The binder covers a patch of β-strands, surrounding loops and a little helix on a bacterial pyridoxamine 5'-phosphate oxidase N-terminal domain-containing protein. It is a 67-residue minibinder that meets this surface with two helices.

Target sequence: MATWFEFAQAEPSLAQTGAGLLFQYGVGLAFLATIRKDGAPRLHPVCPVLSNDRLYVLIMPNSPKRLDLERDGRYALQAFPQDRPDSDEFYLNGKARLIDDPEIHTIVLSDAKHYASPNEILFELEIDRAMHTQWEGFGTPDYHSIHTIWIATETTE

Starting binder: HPLTPKEQTRKNAAKRIEIANTYFGVFAHLASKVDDYGSEPMFDAKDNLDFATKVFKVAQQELKEKA

In silico complex, binder last:
């Protein structure tokens, strides 16, 4: 499990590409998958925030995804598609961690481009796996995908 | 088709508005289903409304800063 900062230090090119796709229109745009109480998936759009090289989401307290992440922090995140048919993909999965430090909360609210309410709940998205998918040969018989994958190394004691 | 920085800024703003409008529409659709499926669509509607509102407010703030 890694922070975005640790991911970016390990794979600076992949992290730069991923940030470009996550924030391609000047605001974080992604689909977030969470786990319902009954174990079924839940999927909804969110506005991720990069603040001090860490990746966060701010969630309204009454949103079901807040309860999902507090109960079971496992998530997947996929950047919104680009406006073209062979759109690159950027995908993360890992665990969300509740952040209750008010100094961090204030900084992240200040860095958010969308106007989040101060009562929104802050989660840091820690990363197990990141993947960039790109396409070559669009419009030819040789059309195919290329995947670039990073898997976080577990921290040793 | 390379865009100038000014053209890219305008395209980004237009795309944010398009996305916000799409998810306002999703909100309206889900809200219309509450009587058919109970309260679950209302919670999904609220999430989509919140997302659309955040995306819209980014565009609104940028217009204020450029004025």
């Amino acid at each position: 499990m890694a922070t975005w900062f640790e991911f970016a230090q390990a794979e600076p090119s992949l992290a730069q590409t991923g940030a470009g796709l996550l924030f391609q229109y000047g605001v974080g745009l992604a689909f977030l998958a969470t786990i319902r109480k009954d174990g079924a998936p839940r999927l909804h759009p969110v506005c991720p925030v990069l603040s001090n090289d860490r990746l966060y989401v701010l969630i309204m307290p009454n949103s079901p995804k807040r309860l999902d992440l507090e109960r079971d922090g496992r998530y997947a995140l996929q950047a919104f598609p680009q406006d073209r048919p062979d759109s690159d993909e950027f995908y993360l999965n890992g665990k969300a961690r509740l952040i209750d430090d008010p100094e961090i909360h204030t900084i992240v609210l200040s860095d958010a481009k969308h106007y989040a309410s101060p009562n929104e709940i802050l989660f840091e998205l820690e990363i197990d796996r990141a993947m960039h998918t790109q396409w070559e040969g669009f419009g030819t018989p040789d059309y195919h995908s290329i995947h670039t994958i990073w898997i976080a190394t577990e921290t040793t004691e | 088709h390379p865009l100038t920085p000014k053209e890219q800024t305008r395209k980004n703003a237009a795309k944010r508005i398009e996305i916000a409008n799409t998810y306002f529409g999703v909100f309206a659709h889900l809200a219309s289903k509450v009587d058919d499926y109970g309260s679950e669509p209302m919670f999904d509607a609220k999430d989509n409304l919140d997302f659309a509102t955040k995306v819209f407010k980014v565009a609104q703030q940028e217009l204020k800063e450029k004025a």

All structures and effects on binding here are computed from a model's assessment of the interface, not measured.

## Round 1: Lys46 and Phe51

With alanine in place of Lys46 and asparagine in place of Phe51, the binder is predicted to bind far worse. Phe51 rests against the target's Leu29, Pro45, Val46, Cys47 and Phe80, whereas Lys46 only grazes target Asn62. The variant cannot be placed reliably. Losing the ring from that hydrophobic patch is the likelier cause, though the two substitutions are not separated.

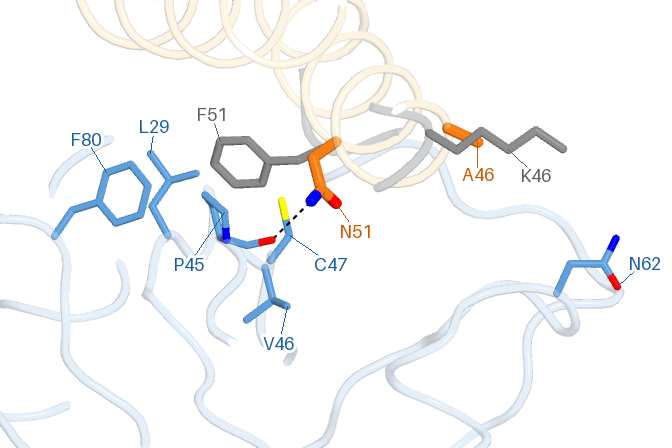
Asparagine in place of Phe51 and alanine in place of Lys46 near target Leu29, Pro45, Asn62 and Phe80, with old side chains gray, new ones orange and target residues blue. Each close-up shows one of several predicted models, with close polar atoms joined by dashes; only those that persist from model to model count as bonds in the text.

## Round 2: Lys11 and Phe51

For asparagine in place of Lys11 and tyrosine in place of Phe51, predicted binding is sharply down. Lys11 has no lasting contact with the target, which points suspicion at position 51. The patch may have no room for a hydroxyl, but there is no dependable bound structure to check.

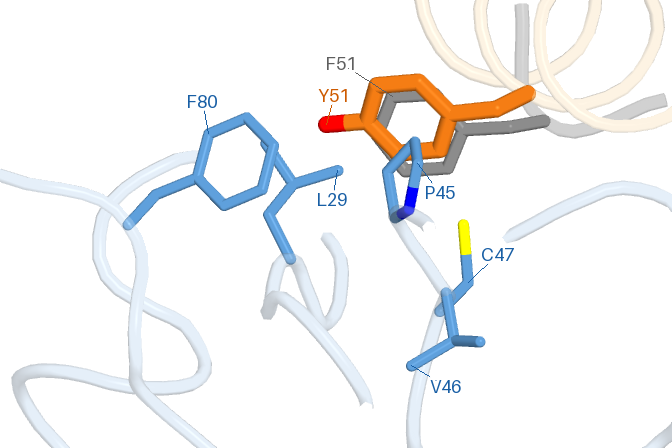
Tyrosine in place of Phe51, with target Leu29, Pro45, Val46, Cys47 and Phe80.

## Round 3: Phe51

Introduced alone, isoleucine in place of Phe51 is a predicted setback for binding. The binder's placement again becomes uncertain. Hydrophobicity by itself seems insufficient, perhaps because a branched side chain fits poorly where the flat ring lies.

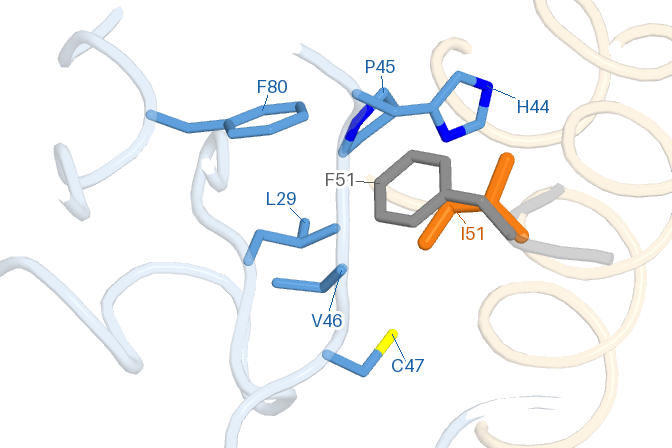
Isoleucine in place of Phe51, with target Leu29, Pro45, Cys47 and Phe80.

## Round 4: Lys57

One would expect the variant with threonine in place of Lys57 to bind much more tightly than the start. Both side chains lie against target Tyr115, but threonine adds a hydrogen bond to its backbone, plausibly securing the binder's second helix against that loop. Elsewhere, binder Glu40 gains a salt bridge with target Arg42. This becomes the best design so far.

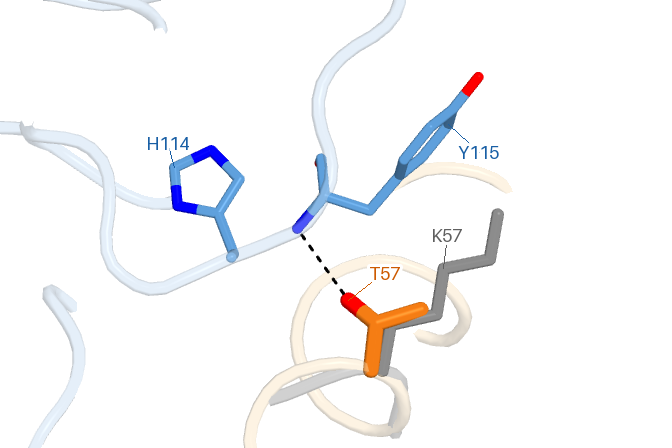
Threonine in place of Lys57, with target His114 and Tyr115.

## Round 5: Arg16 and Glu62

The variant with asparagine in place of Arg16 and glutamine in place of Glu62 binds better in the model. Asn16 gives up arginine's packing against target Tyr25 and Val27 but keeps the hydrogen bond to the Tyr25 backbone. Gln62 bonds to that backbone too, where glutamate has no steady partner. Two neutral amides may suit this loop, though neither can be credited alone. Both are carried forward.

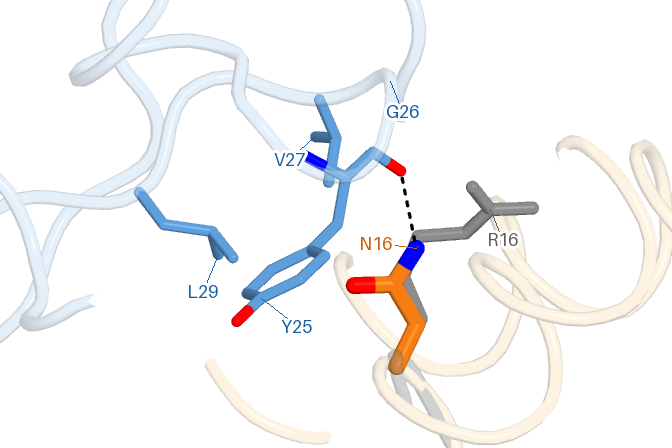
Asparagine in place of Arg16, with target Tyr25, Gly26, Val27 and Leu29.

## Round 6: Tyr23

The model suggests that phenylalanine in place of Tyr23 leaves affinity about where it is. The ring still meets target Pro45 and Phe80 and now also reaches Phe31. The hydroxyl appears dispensable, but removing it brings no clear gain, so Tyr23 stays.

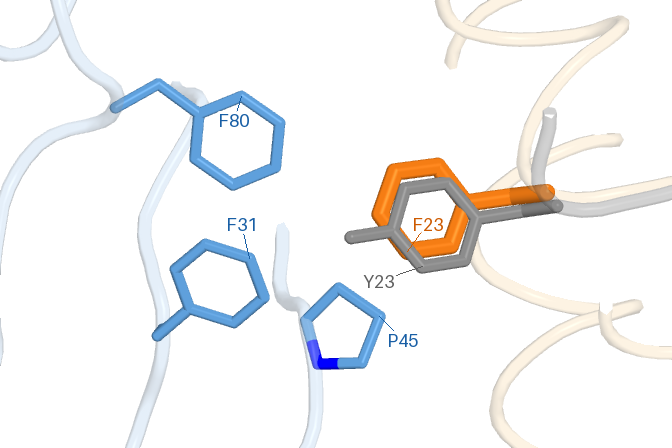
Phenylalanine in place of Tyr23, with target Phe31, Pro45 and Phe80.

## Round 7: Asp47 and Val55

With valine in place of Asp47 and isoleucine in place of Val55, the binder is expected to bind about equally well. Position 47 loses a hydrogen bond to target Ser63 and a salt bridge with Lys65. The larger Ile55 settles against target Val27, Leu29 and Cys47. The loss and gain may cancel, and neither substitution is kept.

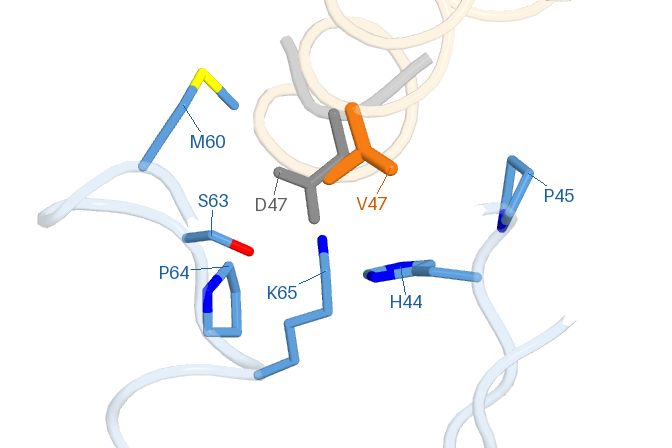
Valine in place of Asp47, with target His44, Ser63 and Lys65.

## Round 8: Phe51

For histidine in place of Phe51, predicted binding is essentially flat. Histidine retains target Pro45 and Val46 but loses Leu29, Cys47 and Phe80. A compact, flat ring may be enough here, although this binder may also be more forgiving than the starting one. Phe51 remains.

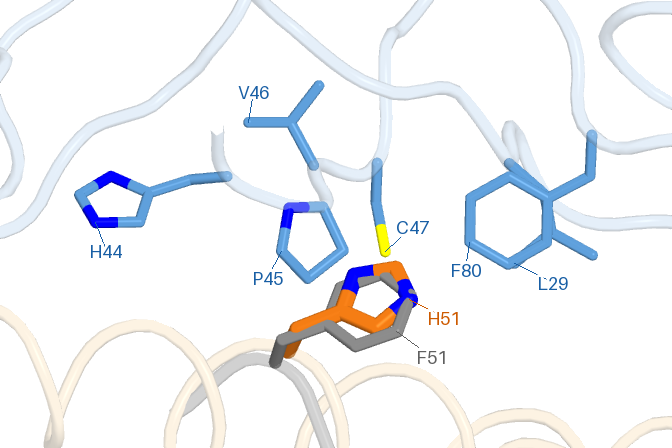
Histidine in place of Phe51, with target Leu29, Pro45, Val46, Cys47 and Phe80.

## Round 9: His29 and Tyr37

Introduced together, glutamate in place of His29 and proline in place of Tyr37 are a predicted improvement. Neither position touches the target consistently, before or after, so direct contacts do not explain it. Proline might stiffen the loop leading into the second helix, where binder Glu40, Phe43 and Asp44 regain contacts with target Pro64, Asn62 and Arg42, respectively. Both substitutions join the best design so far.

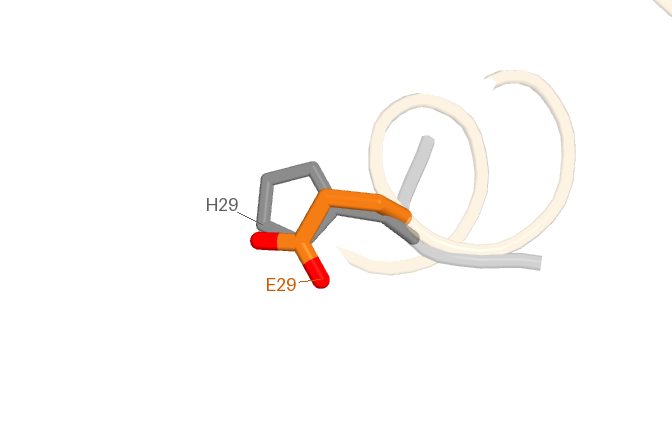
Glutamate in place of His29, with no target residue near enough to draw.

## Round 10: Phe43

One would expect the variant with glutamine in place of Phe43 to bind about as tightly as the best design so far. Glutamine keeps the contact with target Pro64 and loses Asn62, suggesting that this polar edge does not require a ring. Phe43 is retained.

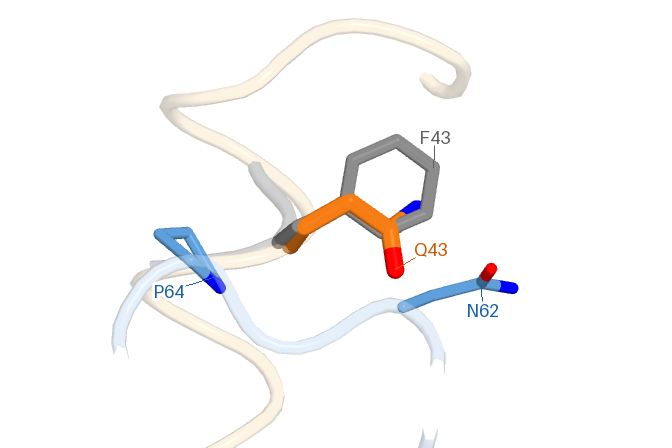
Glutamine in place of Phe43, with target Asn62 and Pro64.

## Round 11: Asp44

The variant with asparagine in place of Asp44 is computed to bind about as well. The salt bridge with target Arg42 becomes a hydrogen bond, and the bonds to target His44 disappear. This one charge seems expendable, but the substitution is not adopted.

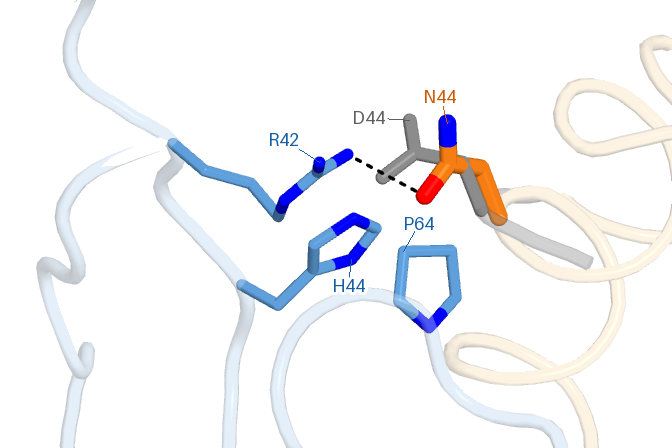
Asparagine in place of Asp44, with target Arg42, His44 and Pro64.

## Round 12: Asp44

The model suggests that glutamate in place of Asp44 leaves affinity roughly unchanged. The longer acid reaches both Arg36 and Arg42 on the target but lets go of His44, while binder Glu40 loses its own bridge to Arg36. This looks like an even trade, and Asp44 stays.

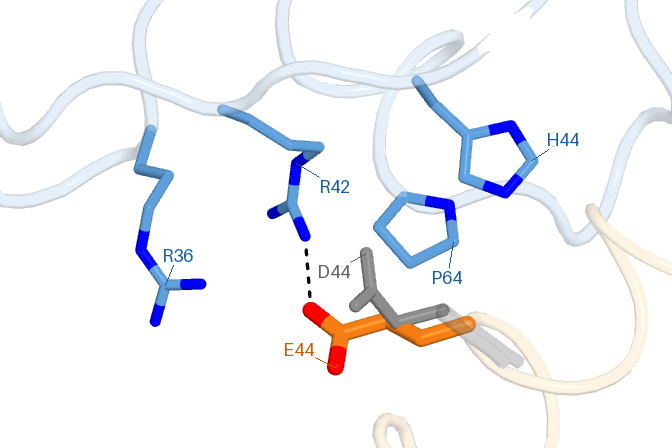
Glutamate in place of Asp44, with target Arg36, Arg42, His44 and Pro64.

## Round 13: Tyr23

With tryptophan in place of Tyr23, the binder is predicted to bind about equally well. The bigger ring keeps target Pro45 and exchanges Phe80 for Phe31. The site apparently accepts aromatics of different sizes, and tyrosine remains.

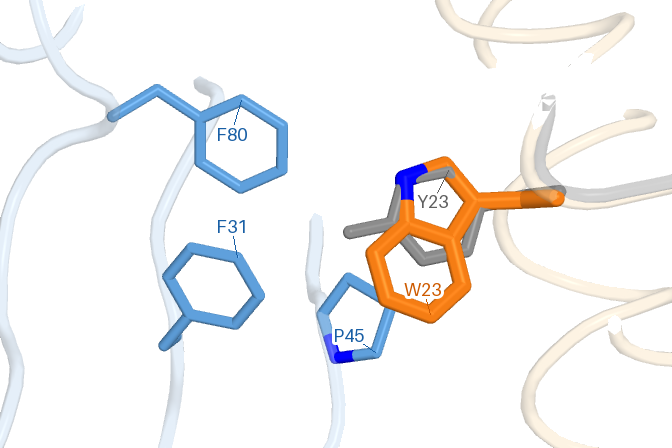
Tryptophan in place of Tyr23, with target Phe31, Pro45 and Phe80.

## Round 14: Asp50

For tyrosine in place of Asp50, modelled binding is about level. Tyrosine still leans on target Met60, adds a hydrogen bond to Asn62 and removes a negative charge near Glu120. That sounds favorable, so the contacts do not account for the result. Asp50 stays.

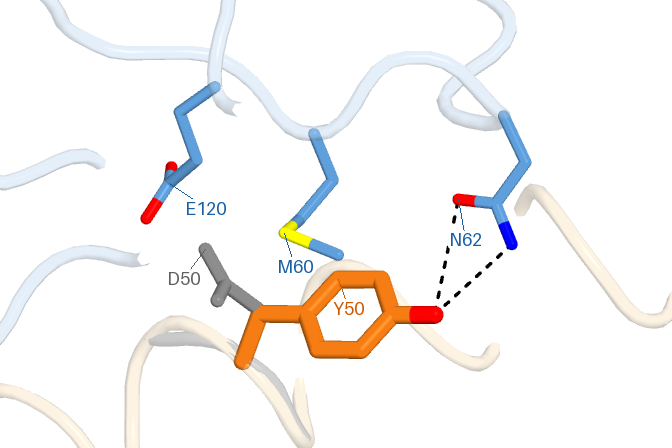
Tyrosine in place of Asp50, with target Met60, Asn62 and Glu120.

## Round 15: Glu40 and Asp47

Together, lysine in place of Glu40 and leucine in place of Asp47 are a predicted setback. Lys40 trades salt bridges with target Arg36 and Arg42 for a positive charge beside Arg42. Leu47 touches target Pro64 but forfeits polar bonds to His44, Ser63 and Lys65. Binder Asp44 loses its partners too. Stripping two acids from opposite a basic surface probably explains the drop, though their shares are unknown. Neither substitution is kept.

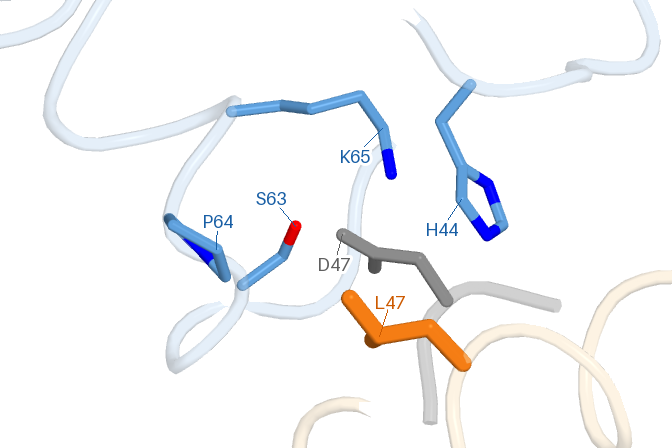
Leucine in place of Asp47, with target His44, Ser63, Pro64 and Lys65.

## Round 16: Tyr23 and Lys54

One would expect phenylalanine in place of Tyr23, with arginine in place of Lys54, to give much the same affinity. Phe23 again adds target Phe31. Arg54 preserves lysine's salt bridge with target Glu120, its bond to the Leu58 backbone and its packing against Cys47 and His114, adding a hydrogen bond to His114. Either long, positive side chain seems to serve, and the design stays as it is.

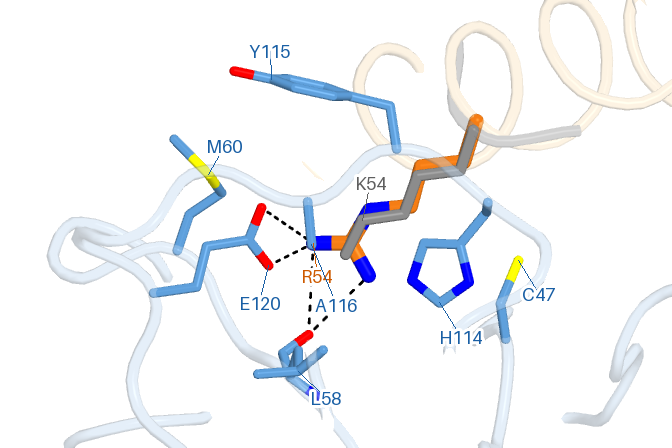
Arginine in place of Lys54, with target Cys47, Leu58, His114 and Glu120.

## What the target wants

The best design overall comes from round 9 and is predicted to bind far better than the start. It carries Asn16, Glu29, Pro37, Thr57 and Gln62.

Final binder: HPLTPKEQTRKNAAKNIEIANTYFGVFAELASKVDDPGSEPMFDAKDNLDFATKVFTVAQQQLKEKA

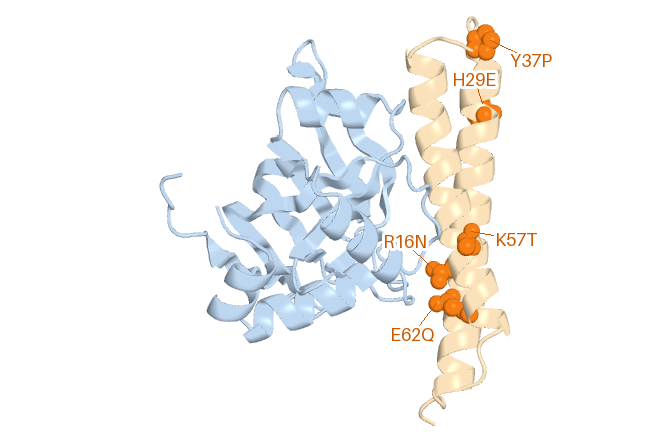
The final complex, with the target pale blue, the binder pale orange and side chains that differ from the start as orange spheres.

The predictions favor a compact aromatic ring at binder position 51, over the target's hydrophobic strands. Phenylalanine fits and histidine is tolerated in an improved binder. Isoleucine is best avoided, as probably are asparagine and tyrosine. Nearby position 23 accepts tyrosine, phenylalanine or tryptophan.

Along the target's loops, the predictions prefer the amide pair at 16 and 62 and strongly prefer threonine to lysine at 57. Threonine's contacts with target Tyr115 do not persist in the final model, so the reason for its advantage is uncertain.

Finally, they favor complementary charge: lysine or arginine at 54 facing target Glu120, and acids at 40 and 47 facing target Arg36, Arg42 and Lys65. Binder positions 43, 44 and 50 allow some latitude, but avoid combining a positive charge at 40 with the loss of the acid at 47.